# Reading a SecB minibinder, one round of replacements at a time

The target was the preprotein translocase subunit SecB from Aporhodopirellula rubra. Its site combined an exposed β-strand edge, a neighbouring, largely hydrophobic surface of helices and loops, and the C-terminal tail.

Target sequence: MTHKLIELTSLVSPHASVLRIRMTSGQFNSPDHLPERNAVEFAVSAKYLPVEGDGRCACDVSVKVRTTDNSEESEESEETGLQILANYEVLFSIEGEHEQEAIEAFARLNGVFTAWPYMREFTQSCTCRMDLPPLTLPLVTAPAIANHLSKDEDVDIPAIE

The starting design, a 63-residue minibinder, met this site with two strands and a helix.

Starting sequence: QKEGRRWVMVGASKKIIKDDDGDDNFEVIATFEMKDAADIDEDDVDKYYYYFYYYLLLLFDDD

Predicted starting complex, target first:
Amino acid sequence: MTHKLIELTSLVSPHASVLRIRMTSGQFNSPDHLPERNAVEFAVSAKYLPVEGDGRCACDVSVKVRTTDNSEESEESEETGLQILANYEVLFSIEGEHEQEAIEAFARLNGVFTAWPYMREFTQSCTCRMDLPPLTLPLVTAPAIANHLSKDEDVDIPAIE
Amino acid sequence: QKEGRRWVMVGASKKIIKDDDGDDNFEVIATFEMKDAADIDEDDVDKYYYYFYYYLLLLFDDD
């Protein structure tokens, strides 16, 4: 397994530490009806944030969970059901000189890794508060990722577009 | 009956989005459905986890 992302972040990670993580926003809305027939999409994205201060950078990690209606008639697809939204800011301190591309790759990847337990807790607790089975996100650790990626690299899955 | 049902990953993908500054970014998406425990195919779940982790590593990606 040779991923450009992992190589870039490996140059930085031995010199970095997490200074802070905080939720910058969080909200949820309970569905009007049980979403058993609808899919629920969990989406995560990460945005590098330049911050003031030598050797510092941050990542804004965005989480969105919502029911989707796979109905083709969009006029009748309707009220959204379940919704969970959250943003987390992860602040890093990095020692030494590094290429900007490597810093940005490090911050985005490790922002997600660092915020993941927080995202998992929030998602699970929100679904529990809605009186639904808890939505428990998968484990995201380097061993878990490596284990799954080593099984089969030739499996294809259609992209959602 | 809620006790016998849980959310199961049934899809994974990457989607191009625009961030608040109008710059390109992307989301890694996992799709879940609620299923009875007896209906869960563990091999399918492993497949979708593989795709999810693959897309997660491309979170910084470009093309």

All structures and changes in binding described here came from computation, not experiment. Each round was compared with the template, meaning the best design so far. Replacements were always in the binder.

## Round 1: Glu27→Pro, Phe32→Leu, Tyr48→Ala, Leu57→Glu

Glu27 had formed a salt bridge with target Lys64, Phe32 had touched target Phe42 and Leu135, and Leu57 had nestled among target Leu5, Ile145 and Leu149. Tyr48 had no steady partner. Carrying these replacements, the binder was predicted to be far weaker than the template.

No reliable pose emerged. Proline may have disrupted the strand, or glutamate may have brought charge into a hydrophobic patch, but neither was tested alone.

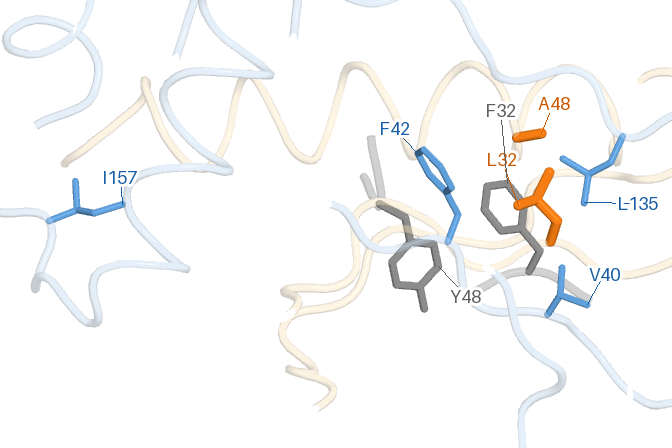
Phe32→Leu and Tyr48→Ala near target Phe42, Leu135 and Ile157, with old side chains gray, new ones orange and target residues blue. Dashes in these pictures mark polar contacts in a single prediction; the text counts only contacts that most of the models share.

## Round 2: Glu33→Leu

Glu33, on the second strand, had rested against target Ala39. With leucine installed, the binder proved about equivalent in the prediction, and the template stayed.

Leucine kept that contact and added target Arg37, suggesting that the negative charge was dispensable.

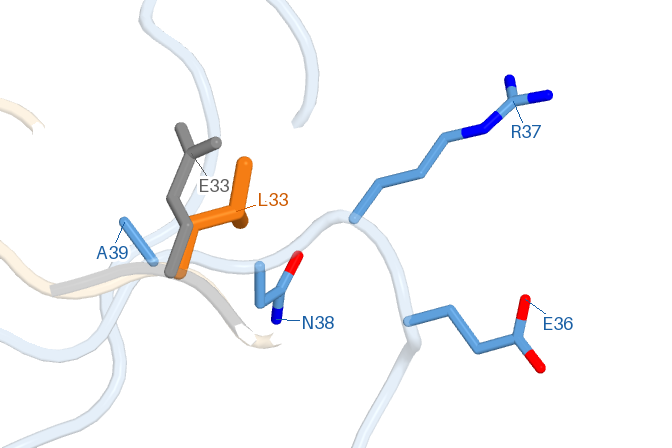
Glu33→Leu beside target Arg37 and Ala39.

## Round 3: Ala12→Val

Ala12, on the first strand, had made no lasting target contact. The valine variant showed reduced predicted binding.

Valine found no partner either, while binder Asn25 and Tyr51 lost hydrogen bonds to the target backbone. The effect was presumably indirect, since local contacts did not explain it.

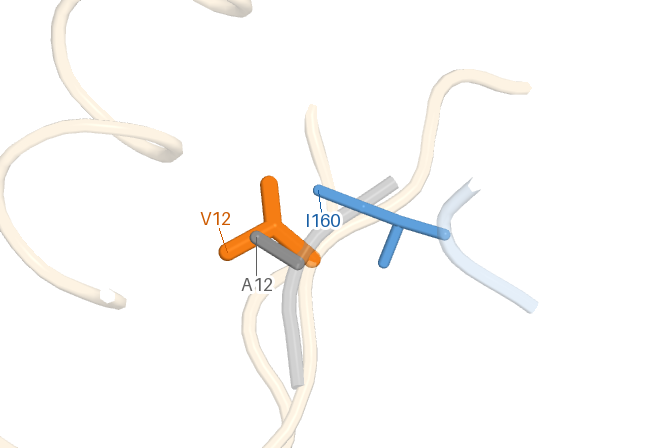
Ala12→Val with target Ile160.

## Round 4: Ala30→Gly

Ala30, on the second strand, had paired its backbone with that of target Phe42. With glycine there, the modelled interaction suffered.

The pairing survived, but binder Asp19 and Asp21 lost their salt bridges to target Lys47. Glycine is flexible and a poor strand former, so it may have loosened the sheet.

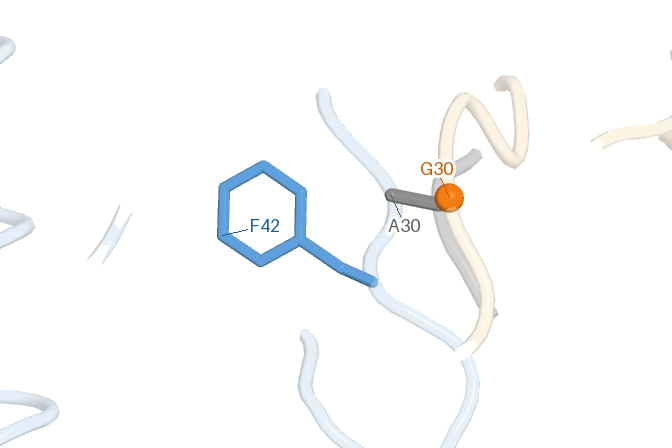
Ala30→Gly opposite target Phe42.

## Round 5: Tyr54→Ile

Tyr54, in the helix, had lacked a steady target partner. Predicted affinity was maintained, and the replacement was not adopted.

Isoleucine reached target Ile157, while binder Tyr51 lost its hold on that residue, so gain and loss may have cancelled.

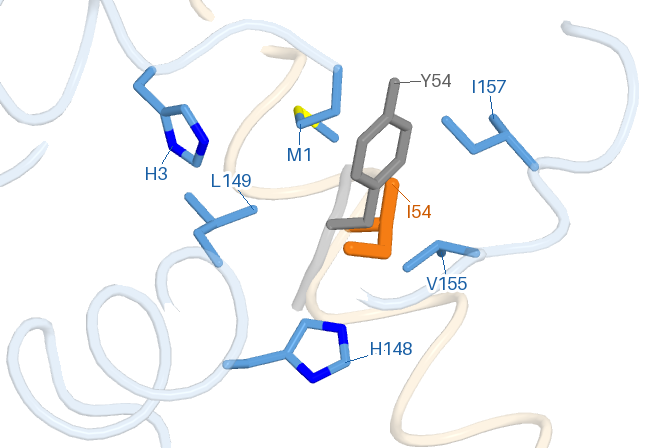
Tyr54→Ile near target Leu149, Val155 and Ile157.

## Round 6: Leu56→Val

Leu56, also helical, had packed against target Val140. Carrying valine, the binder was expected to be weaker than the template.

Valine only grazed target Val140 and Ile145. Being shorter and β-branched, it probably filled this hydrophobic space less well and suited the helix less.

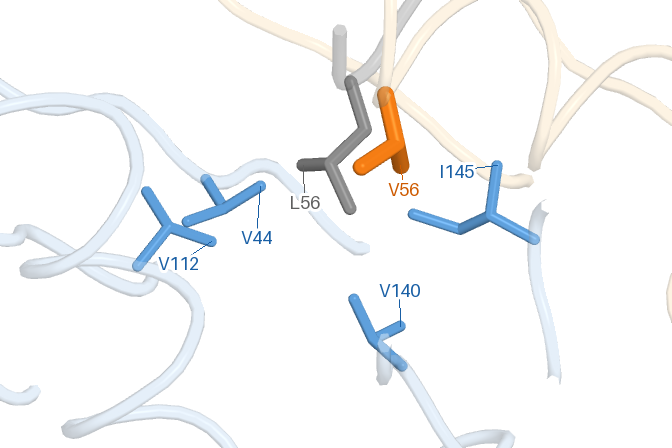
Leu56→Val near target Val140 and Ile145.

## Round 7: Trp7→Val

Trp7, on the first strand, had covered target Val40, Pro133 and Leu135 and hydrogen-bonded to the Pro133 backbone. The valine variant showed reduced computed binding.

Valine merely brushed target Pro134 and Leu135. Losing the broad indole ring and its hydrogen-bond donor was the likely cost.

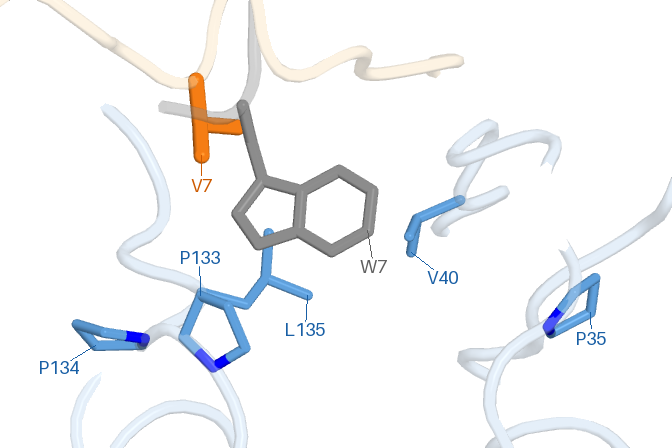
Trp7→Val near target Val40, Pro133 and Leu135.

## Round 8: Phe60→Trp

Phe60, near the helix's end, had lain against target Leu5, Arg108 and Leu109. With tryptophan there, the predicted interaction suffered greatly.

Tryptophan met target Thr2 and His3 instead, the binder shifted, and the salt bridges to target Lys47 disappeared. The larger ring probably did not fit the original space.

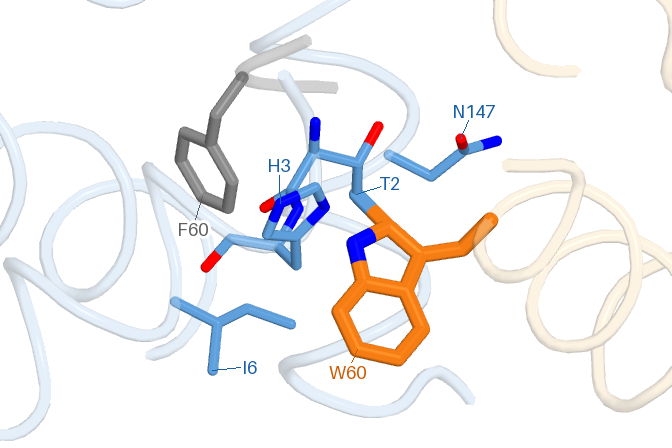
Phe60→Trp near target Thr2 and His3, with the old binder laid onto the new pose.

## Round 9: Lys2→Arg, Arg5→Gln, Tyr48→Arg, Tyr50→Arg

In the opening loop, Lys2 had paired with target Asp131 and Arg5 had grazed target Pro133. In the helix, Tyr48 had no steady partner and Tyr50 had touched target His148. Predicted affinity worsened sharply.

The binder moved, with Arg2 meeting target Leu34, Arg48 meeting target Ile157, and Arg50 scarcely reaching target His148. No single replacement could be blamed.

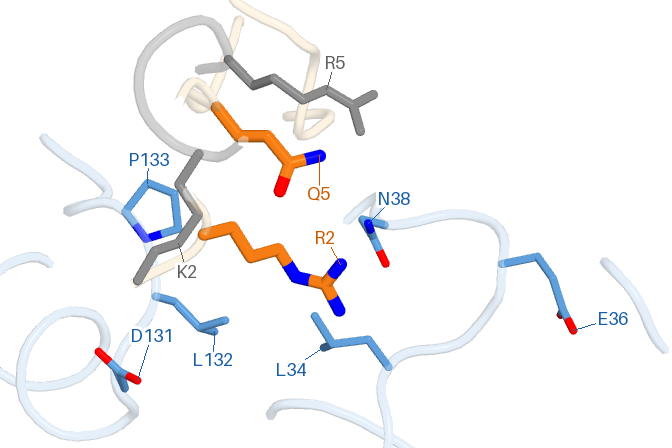
Lys2→Arg and Arg5→Gln near target Leu34, Asp131 and Pro133.

## Round 10: Phe60→Leu

This round returned to Phe60 and its contacts with target Leu5, Arg108 and Leu109. With leucine installed, the modelled binder was about equivalent, leaving the template unchanged.

Leucine still met target Arg108 and Leu109, and its backbone hydrogen-bonded to Arg108. The position apparently tolerated a smaller hydrophobic group much better than a larger one.

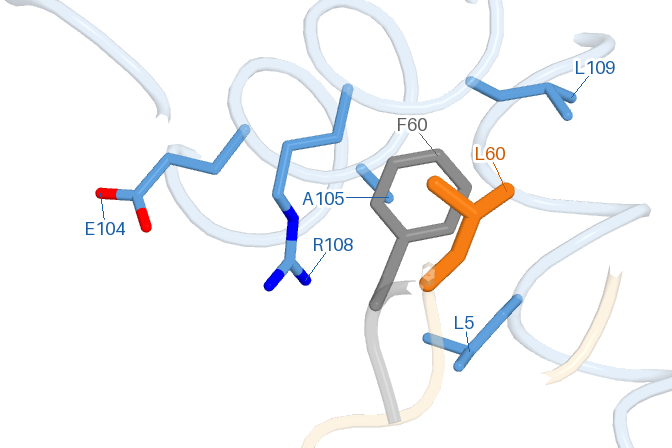
Phe60→Leu near target Leu5, Arg108 and Leu109.

## Round 11: Ala12→Ile, Asp19→Trp, Tyr50→Leu, Tyr51→Trp

Ala12 had no lasting contact, Asp19 had paired with target Lys47, Tyr50 had touched target His148, and Tyr51 had held target Asp156 and Ile157. The variant showed greatly reduced predicted binding.

It could not be placed confidently. Removing a salt bridge may have contributed, as may β-branching at position 12, echoing round 3.

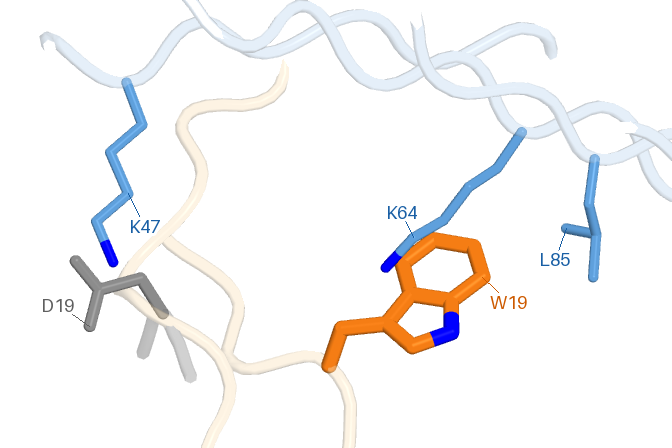
Asp19→Trp near target Lys47, Lys64 and Leu85, with the variant laid onto the earlier design's pose.

## Round 12: Ile29→Thr

Ile29, on the second strand, had leaned on target Glu41 and Ala43. The computed interaction was essentially unaffected, and the starting design remained the template.

Threonine kept the same partners. It too is β-branched, so shape plausibly mattered more here than hydrophobicity.

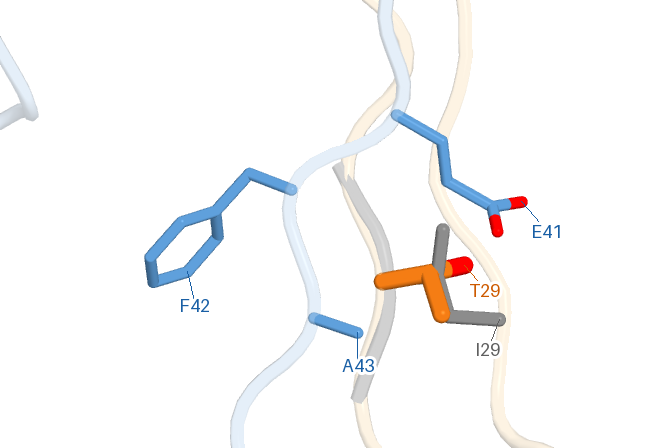
Ile29→Thr beside target Glu41 and Ala43.

## Round 13: Lys14→Ala, Ile29→Thr, Tyr50→Arg, Asp61→Ser

Lys14 had brushed target Ile160 and Glu161, Ile29 had touched target Glu41 and Ala43, Tyr50 had met target His148, and Asp61 had no steady partner. Carrying these replacements, the binder was predicted to be stronger, and it became the template.

Ala14 paired its backbone with target Glu161, and binder Phe26 gained target Ile160, suggesting a better grip on the tail. Thr29 kept target Glu41, while Arg50 and Ser61 made only glancing contacts. This round could not apportion credit, although Ile29→Thr alone had been neutral.

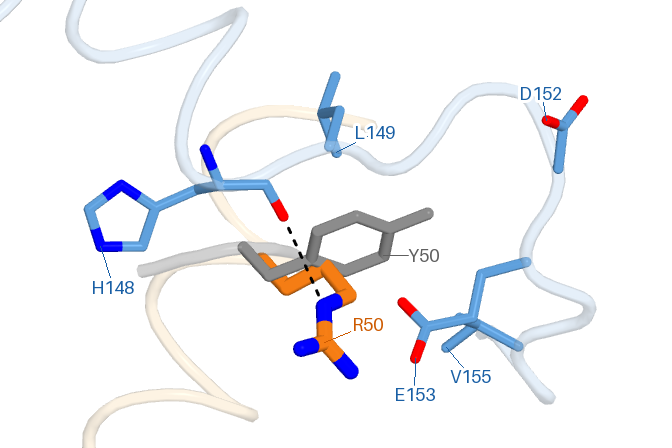
Tyr50→Arg near target His148, Leu149 and Asp152.

## Round 14: Lys15→Glu, Ile17→Val, Thr31→Asp, Leu56→Tyr

Lys15 had grazed target Ile160 and Glu161, and Ile17 target Ser45. Thr31 had rested on target Glu41, and Leu56 on target Val140. With these replacements installed, the binder proved far inferior in the prediction, and the template stayed.

Asp31 sat close to target Glu41, and Glu15 near target Glu161, suggesting charge repulsion. Tyr56 reached further, to target Val112, Phe113 and Ile145, but its own effect could not be separated.

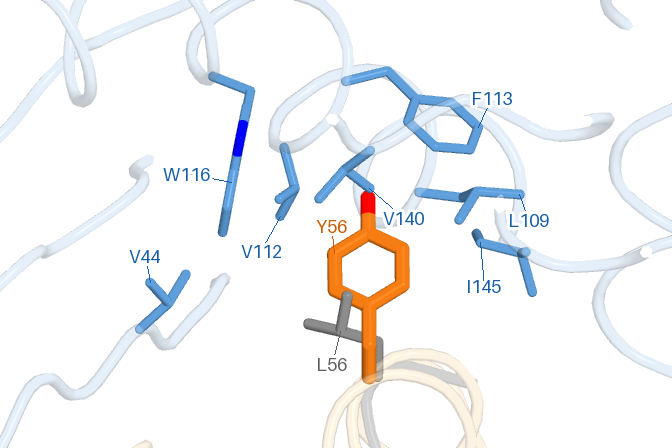
Leu56→Tyr among target Val112, Phe113, Val140 and Ile145.

## Round 15: Phe32→Ile

In the template, Phe32 had paired its backbone with target Val40 and touched target Leu135, but no longer Phe42. The isoleucine variant showed improved predicted binding and became the template.

Isoleucine kept those contacts and regained target Phe42. Its compact, strand-favoring side chain probably fitted this hydrophobic patch better. Leucine had appeared here only alongside other replacements, so it offered no clean comparison.

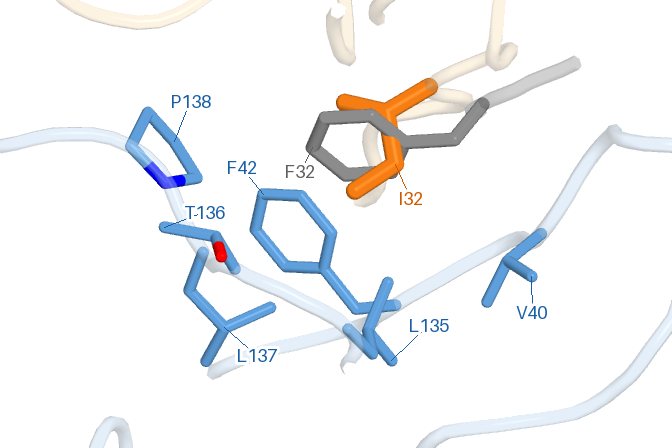
Phe32→Ile near target Val40, Phe42 and Leu135.

## Round 16: Ser61→Asp

Ser61, at the helix's end, had lightly touched target Leu5 and Arg108. With the original aspartate restored, predicted affinity worsened, so serine stayed.

Aspartate only grazed target Arg108, forming no salt bridge, and binder Ala14, Lys15 and Tyr55 lost packing against the target's tail. Serine therefore seemed to contribute, though nearby contacts did not show why.

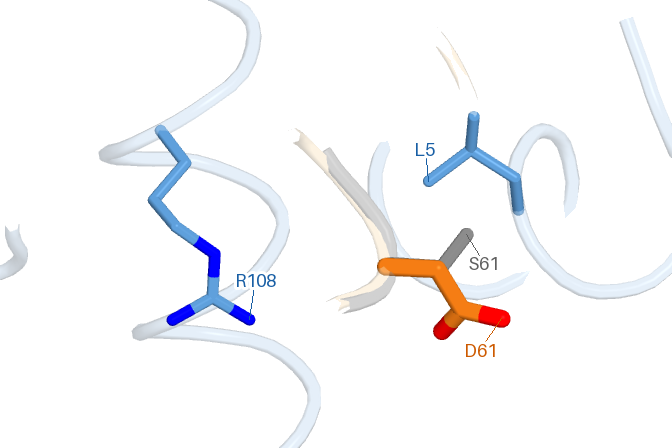
Ser61→Asp near target Leu5 and Arg108.

## The resulting design

The best design came from round 15 and carried Lys14→Ala, Ile29→Thr, Phe32→Ile, Tyr50→Arg and Asp61→Ser. It was predicted to bind far better than the start, with a confidently modelled interface.

Final sequence: QKEGRRWVMVGASAKIIKDDDGDDNFEVTATIEMKDAADIDEDDVDKYYRYFYYYLLLLFSDD

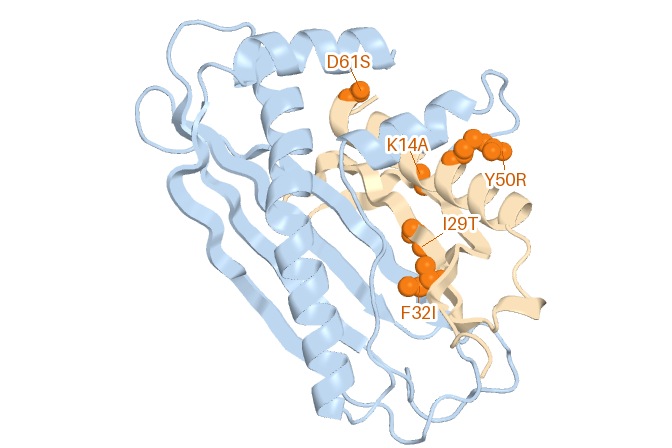
The final complex, with the target pale blue, the binder pale orange and side chains that differ from the start as orange spheres.

## What this target wanted from a binder

The predictions favored a strand that paired binder positions 28, 30 and 32 with target Val44, Phe42 and Val40. Alanine was preferred to glycine at 30 and isoleucine to phenylalanine at 32, while positions 29 and 33 tolerated change.

They also favored well-sized hydrophobic side chains: tryptophan at 7 against target Leu135, leucine at 56 against target Val140, and phenylalanine or leucine at 60 against target Leu109. The best design additionally packed Tyr53 and Leu57 against target Ile145 and Leu149, set acidic residues opposite target Lys47 and Lys64, and held the tail through binder Ala14, Arg50, Tyr51 and Tyr55, although none of these was tested alone.

The predictions disfavored valine at 7, 12 or 56, tryptophan at 60, and aspartate in place of serine at 61. Combined replacements warned, less certainly, against proline in the pairing strand, charge at 57, and acidic side chains facing the target's glutamates.